A tryptophan in a loop, with a tyrosine close by on the adjoining helix, was the most distinctive residue of the site. The target was a response regulator from Pseudomonadaceae, possibly just one domain of it, and the binder was a 70-residue helical minibinder. Nothing was measured experimentally; all structures and binding effects were computational predictions.

Target sequence: MNNQLQILLVEDEPLVRELIKDVLSDLGNAVIECDRADAGLACLESNADNIALLVTDILTPGSLNGHQLALIASLRWPRLKVLITSGYADASTHQLPPNSTFIAKPWSYQQLEYAVRELMQ

Starting binder: SLVLDPESEWLFEMVAERLRRRQRRPGVTKDALRAFAAERIELFFAVIPPRLVDYYRRRFAEFLRELYAQ

Predicted structure:
């Protein structure tokens, strides 16, 4: 169970997605990448038992955005940890899921590493 | 008067720090580091405003000279 930790990363911007993936991989996690929240939800519906953490931005393109994904995920998979990356104004204007953690852009590698470690213990 | 963009500067610093961390990993060859850098720098130039391209090209050229000299 603890030896097969996967992280679902939902980020539409390719450079930011690659940078986050690099940090998560350096911490020893397998990363599933999606550029849209609808693809992220489909991944959870088929694979949630193998996913320990969802990392998503609030504002992503598509019929489902990252905020909606985080809310759905926290309700349907209450043991799933959620890390939200976004601008501070977006986080203050959206109701975040009760089990989620937030880091504001611009974040540093140290901030991202710390948040992931705290959530994954 | 070149007007810098805070988001572009954040992304530059993130890419630079990522390259430094990759270099510090045991077993990374110079060829592997160059390929790793080229890919991320290409992504960087795909997203920044065109008016800043010459500025960041110079910034990366200076950074890479120092990085590869280590």

In the starting model, binder helix 1 laid W10 against the target loop around W107, set L11 and V15 on target L15, and gathered M14, E17, R18 and R21 around target Y109. Binder helix 2 covered target E13, L15 and E18, while binder arginines paired with target E18, D22, D26 and E113. Each mutant was built on and compared with the reference, the best design up to that point.

As far as predicted binding went, R40L was beneficial. On binder helix 2, R40 had formed salt bridges with target E18 and D22; leucine gave these up but still lay against E18. Binder R22 now paired with target D22 and binder R18 reached target V23, which may have offset the loss, although binder E39 came close to the like charge of target E18. This mutant became the reference.

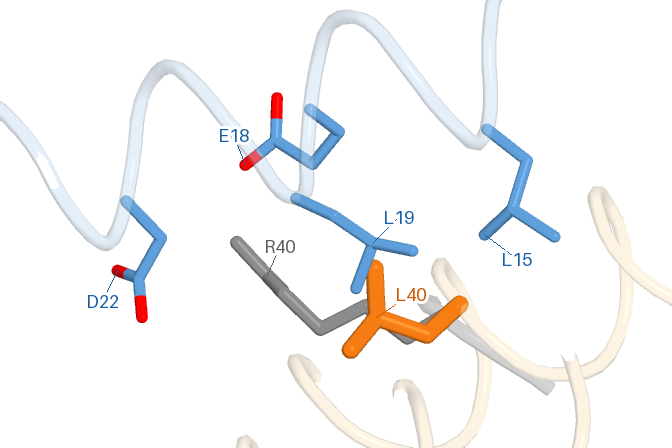
R40L beside target L15, E18, L19 and D22, with the old side chain in gray, the new one in orange and target residues in blue. Dashes in these pictures mark polar contacts in a single prediction; the text goes by what most predictions agree on, which may be fewer bonds.

The L40K mutant was predicted to be a far weaker binder than the reference. Lysine restored the salt bridges to target E18 and D22 but lost leucine's packing on E18. Binder R22 also let go of target D22, and binder R18 left target L19 and V23. The charge pairs apparently did not repay what they displaced, and L40 stayed.

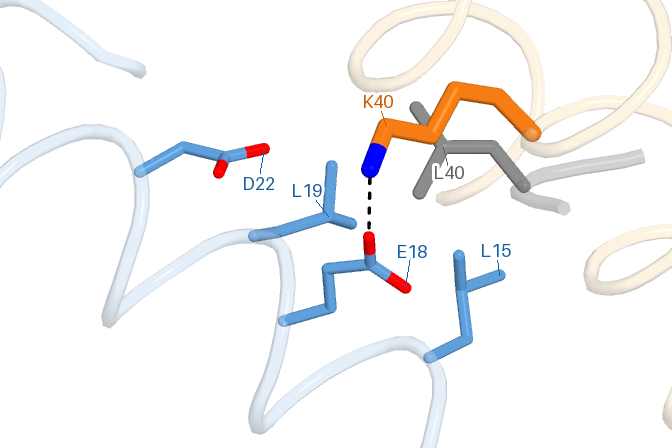
L40K beside target L15, E18, L19 and D22.

Modeling suggested that, upon E17L+V47I, the binder lost a great deal of affinity. On helix 1, L17 rested on target Y109 as the glutamate had, and on helix 2, I47 added target L15 to the existing contact with E13. The losses lay elsewhere, as binder R18 parted from target L19, V23 and D26. The local contacts did not explain so large a drop, and neither edit could be blamed alone. Both were dropped.

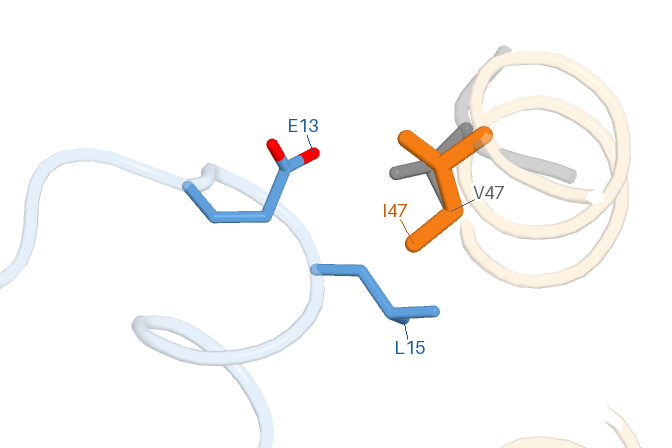
V47I beside target E13 and L15.

The R22A+R25H change seemed to hurt predicted binding badly. Binder R22 on helix 1 had paired with target D22, and binder R25 in the following loop with target D22 and D26. Neither replacement held a lasting contact. Alanine is too short to reach far and histidine is mostly uncharged, so the likely cost was the loss of positive charge facing these aspartates. Both arginines were kept.

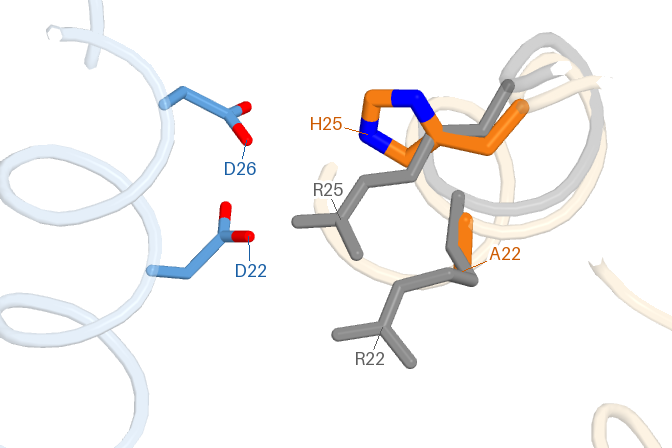
R22A and R25H beside target D22 and D26.

Here is what W10Q+V47Y did to the binder: it sharply lowered predicted affinity. Binder W10 had lain across target K105, P106 and W107 and hydrogen-bonded to the W107 backbone, while binder V47 had touched target E13. The mutant could not be placed reliably on the target, so its contacts were unknown. Losing the broad indole ring was a plausible cause, but so was crowding by the new tyrosine. The reference stood.

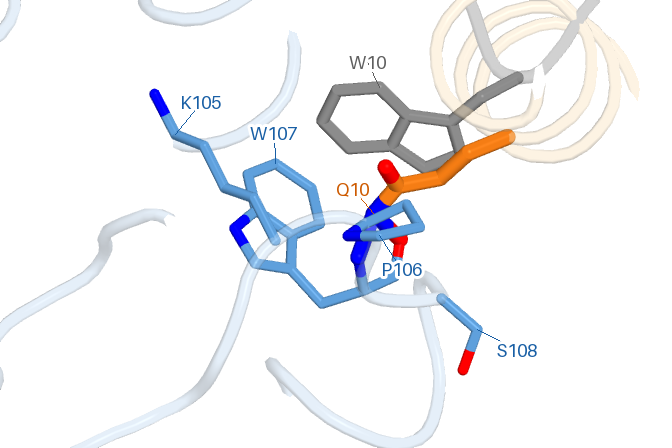
W10Q beside target K105, P106, W107 and S108.

For computed binding to the target, F36K+E39R was beneficial. Both positions sat on helix 2. Binder F36 had only grazed target E18 and D22, whereas K36 formed salt bridges with both. At position 39, a glutamate near target E18 became an arginine paired with it, turning a likely repulsion into an attraction. Better charge matching probably explained the gain, though each edit's share was unknown. Both joined R40L in the new reference.

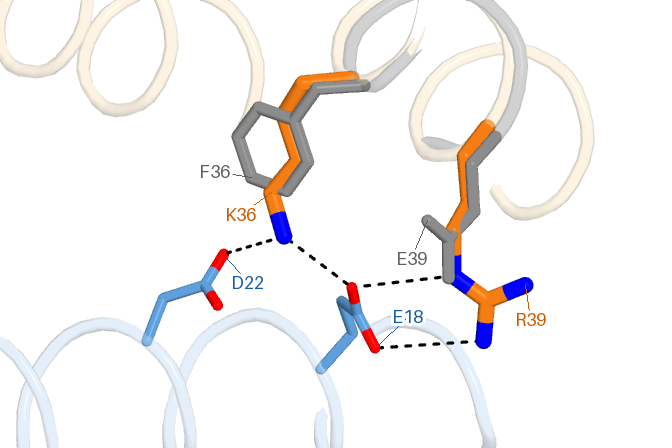
F36K and E39R beside target E18 and D22.

The V53R mutant was about the same as the reference in predicted binding. Position 53 lay on binder helix 3, and neither valine nor arginine kept any contact with the target. Positive charge away from the acidic site seemed to offer nothing, and V53 was retained.

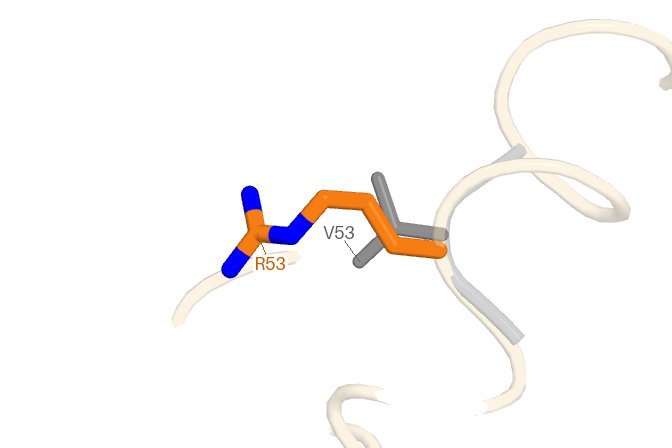
V53R, with no target residue near enough to be drawn.

Modeling suggested that, with E17F+R39Y, the binder lost affinity for the target. Binder F17 lay against target Y109 and Q110, and Y39 packed against target E18 where the arginine had made a salt bridge. Binder M14 gained contact with target L19 but lost a backbone hydrogen bond with Y109, and binder R18 and L40 both left L19. The aromatic packing apparently fell short of what was given up, and neither edit was carried forward.

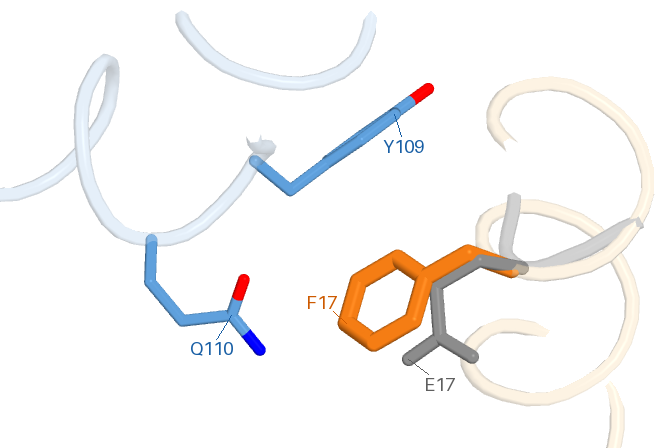
E17F beside target Y109 and Q110.

The R18V+K36H change seemed to help predicted binding. On helix 1, V18 kept the arginine's packing against target L19, D22 and Y109 without its salt bridges to D22 and D26. On helix 2, H36 traded the lysine's salt bridges for a hydrogen bond and close packing with target D22. Binder R22 paired with that aspartate again, binder M14 reached target L19, and binder E17 hydrogen-bonded to target Q110, although binder V15 and L40 loosened their contacts. Perhaps the acidic patch had been crowded with more long, positive side chains than it could use. The edits were not tested separately, and both entered the reference.

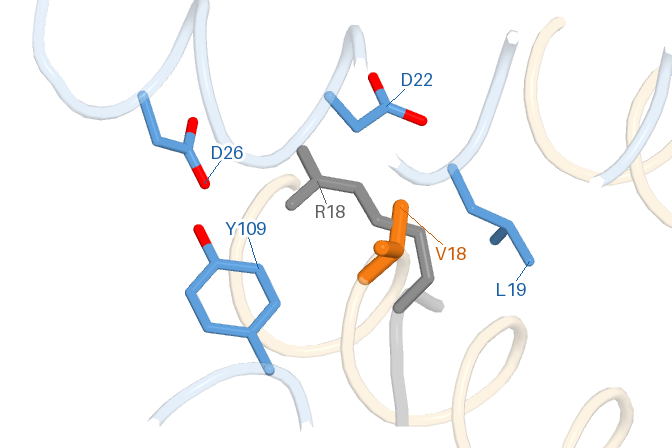
R18V beside target L19, D22, D26 and Y109.

What L11F+R25E did to the binder was leave its predicted affinity essentially unchanged. On helix 1, F11 kept the contact with target L15 and extended to V16. In the loop, E25 replaced a salt bridge to target D26 with a like charge beside it. Binder V18 also slipped off target L19. Gains and losses may have cancelled, or all may have been small. The reference stayed as it was.

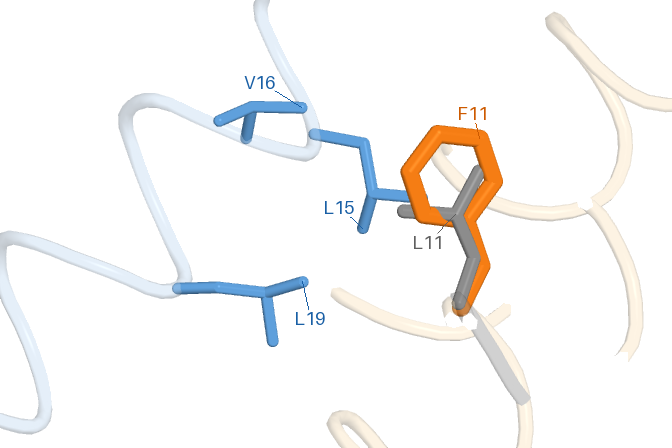
L11F beside target L15, V16 and L19.

As far as modelled binding went, R25I was neutral. Isoleucine rested against target D26 where the arginine had made a salt bridge, and binder R22 picked up the pairing with D26. The loop's charge therefore looked dispensable while a neighbouring arginine could cover for it. The edit was not adopted.

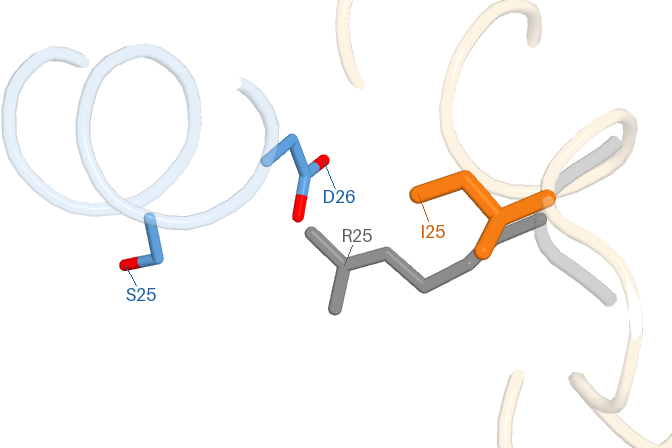
R25I beside target S25 and D26.

The R21F mutant was predicted to bind far more weakly than the reference. On helix 1, R21 had lain along target Y109 and ended in a salt bridge with target E113. Phenylalanine could in principle pack on a tyrosine but could not pair with a glutamate, and no dependable binding geometry emerged. As a lone edit, it pointed to a need for a flexible, positive side chain here. R21 stayed.

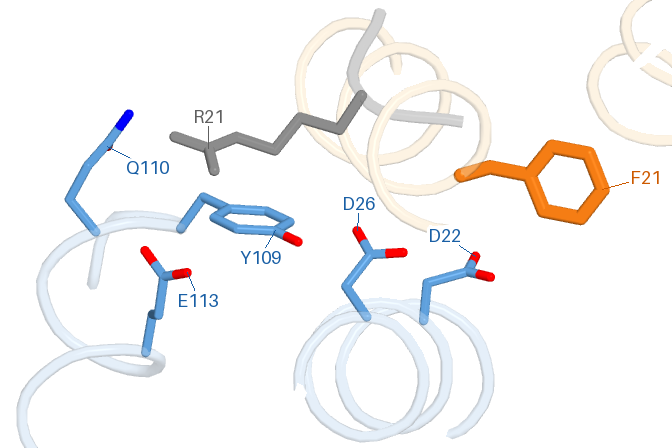
R21F laid onto the reference pose, beside target D22, D26, Y109, Q110 and E113.

Modeling suggested that, upon E17D+R21K, the binder retained its affinity. Both shorter side chains still touched target Y109, although the hydrogen bond to target Q110 and the salt bridge to target E113 were gone. That salt bridge was thus apparently not essential, and its loss alone was unlikely to explain R21F. A flexible, positive chain along the tyrosine seemed to be enough. The reference was unchanged.

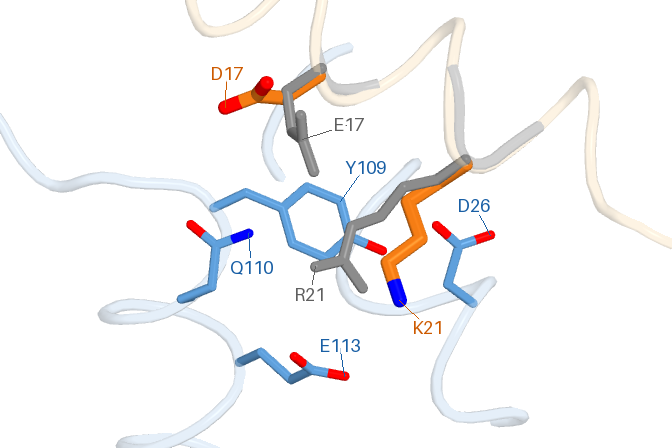
E17D and R21K beside target D26, Y109, Q110 and E113.

The V15I+L40R change seemed to do nothing to predicted binding. Binder V15 on helix 1 and L40 on helix 2 had only brushed the target in this reference. I15 now packed against target L15 and L19, while R40 lay on target L15 and E18 and paired with E18 and D22. However, binder R39 lost its salt bridge to target E18, and binder H36 and V18 lost packing on target D22 and L19, respectively. The new contacts appeared mostly to replace existing ones, and neither edit was kept.

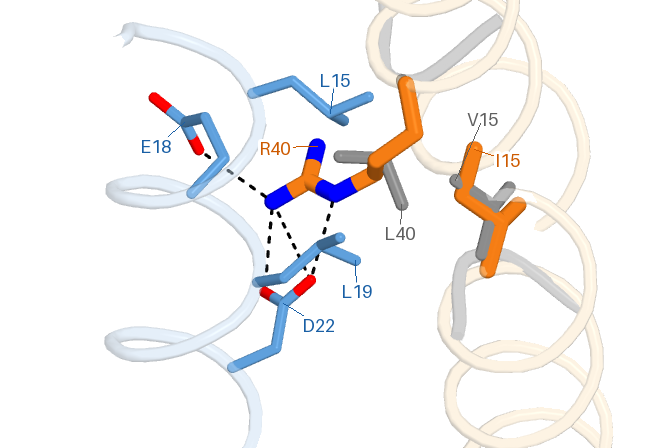
V15I and L40R beside target L15, E18, L19 and D22.

Here is what E17A+R21Y did: it greatly lowered computed affinity. Binder E17 and R21 had both rested on target Y109 while reaching Q110 and E113, respectively. The mutant's placement was too uncertain for new contacts to be read. The result echoed R21F and suggested that a rigid ring suited position 21 poorly, though the alanine may have contributed. Both edits were discarded.

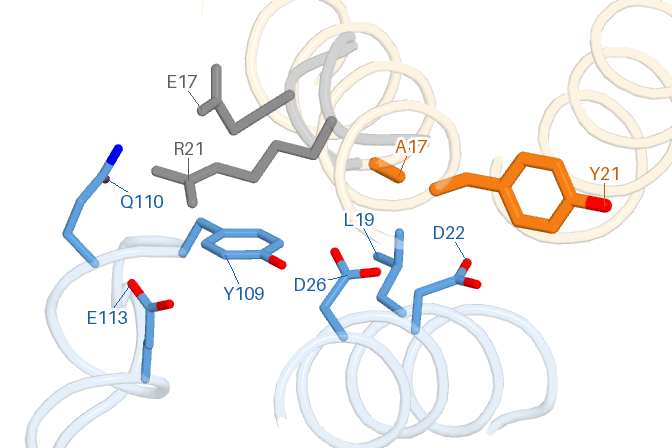
E17A and R21Y laid onto the reference pose, with target residues including Y109, Q110 and E113.

In terms of predicted binding, S1P+Y68F was neutral. Position 1 at the binder's N-terminus and position 68 on helix 3 made no persistent target contact before or after. Binder R25 gained a hydrogen bond to the backbone of target D22, with no evident benefit, and the edits were left out.

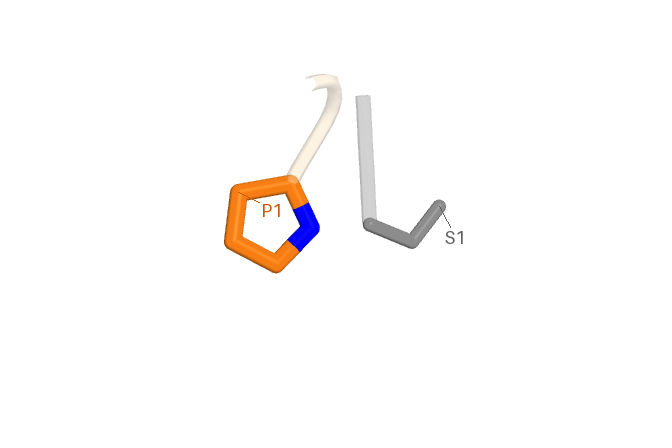
S1P, with the old binder laid onto the new pose and no target residue near enough to be drawn.

The best design overall was the reference established by R18V+K36H, which differed from the start by R18V+F36H+E39R+R40L. It was predicted to bind far better than the starting design, and its interface was modelled with confidence.

Final binder: SLVLDPESEWLFEMVAEVLRRRQRRPGVTKDALRAHAARLIELFFAVIPPRLVDYYRRRFAEFLRELYAQ

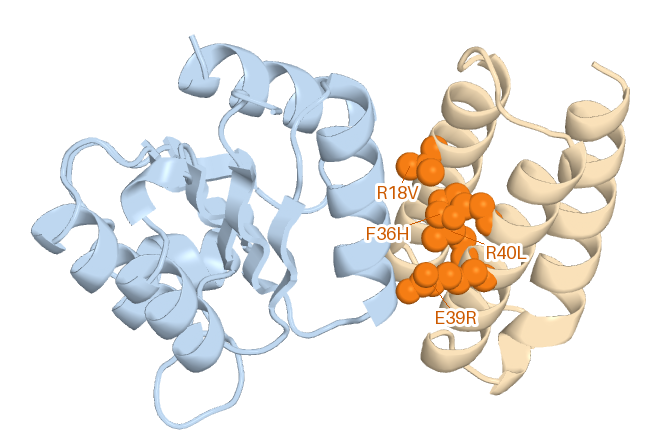
The final complex, with the target in pale blue, the binder in pale orange and the side chains that differ from the start as orange spheres.

The predictions favored a binder with a nonpolar centre and polar edges. Binder W10 lay on the target's K105 to W107 loop, M14 and a compact V18 spanned target L19 and Y109, and binder L11, L43 and F44 covered target L15. Of these, M14, L43 and F44 were never edited, so their roles rested on contacts alone. Beside target Y109, the models favored arginine or lysine at binder position 21, with an acidic residue at 17. Along the target's acidic helix, they favored binder R39 facing E18, binder H36 and R22 facing D22, and an arginine at binder position 22 or 25 within reach of D26. Leucine suited position 40, though arginine was tolerated later alongside V15I.

The predictions argued against aromatic rings at binder position 21, lysine at 40, and removing R22 and R25 together. Replacing W10, enlarging V47 and making position 17 nonpolar also fared poorly, but only as parts of paired edits. Overall, they favored giving the target's acidic side chains well-placed partners while preserving the neighbouring packing, and did not reward positive charge for its own sake.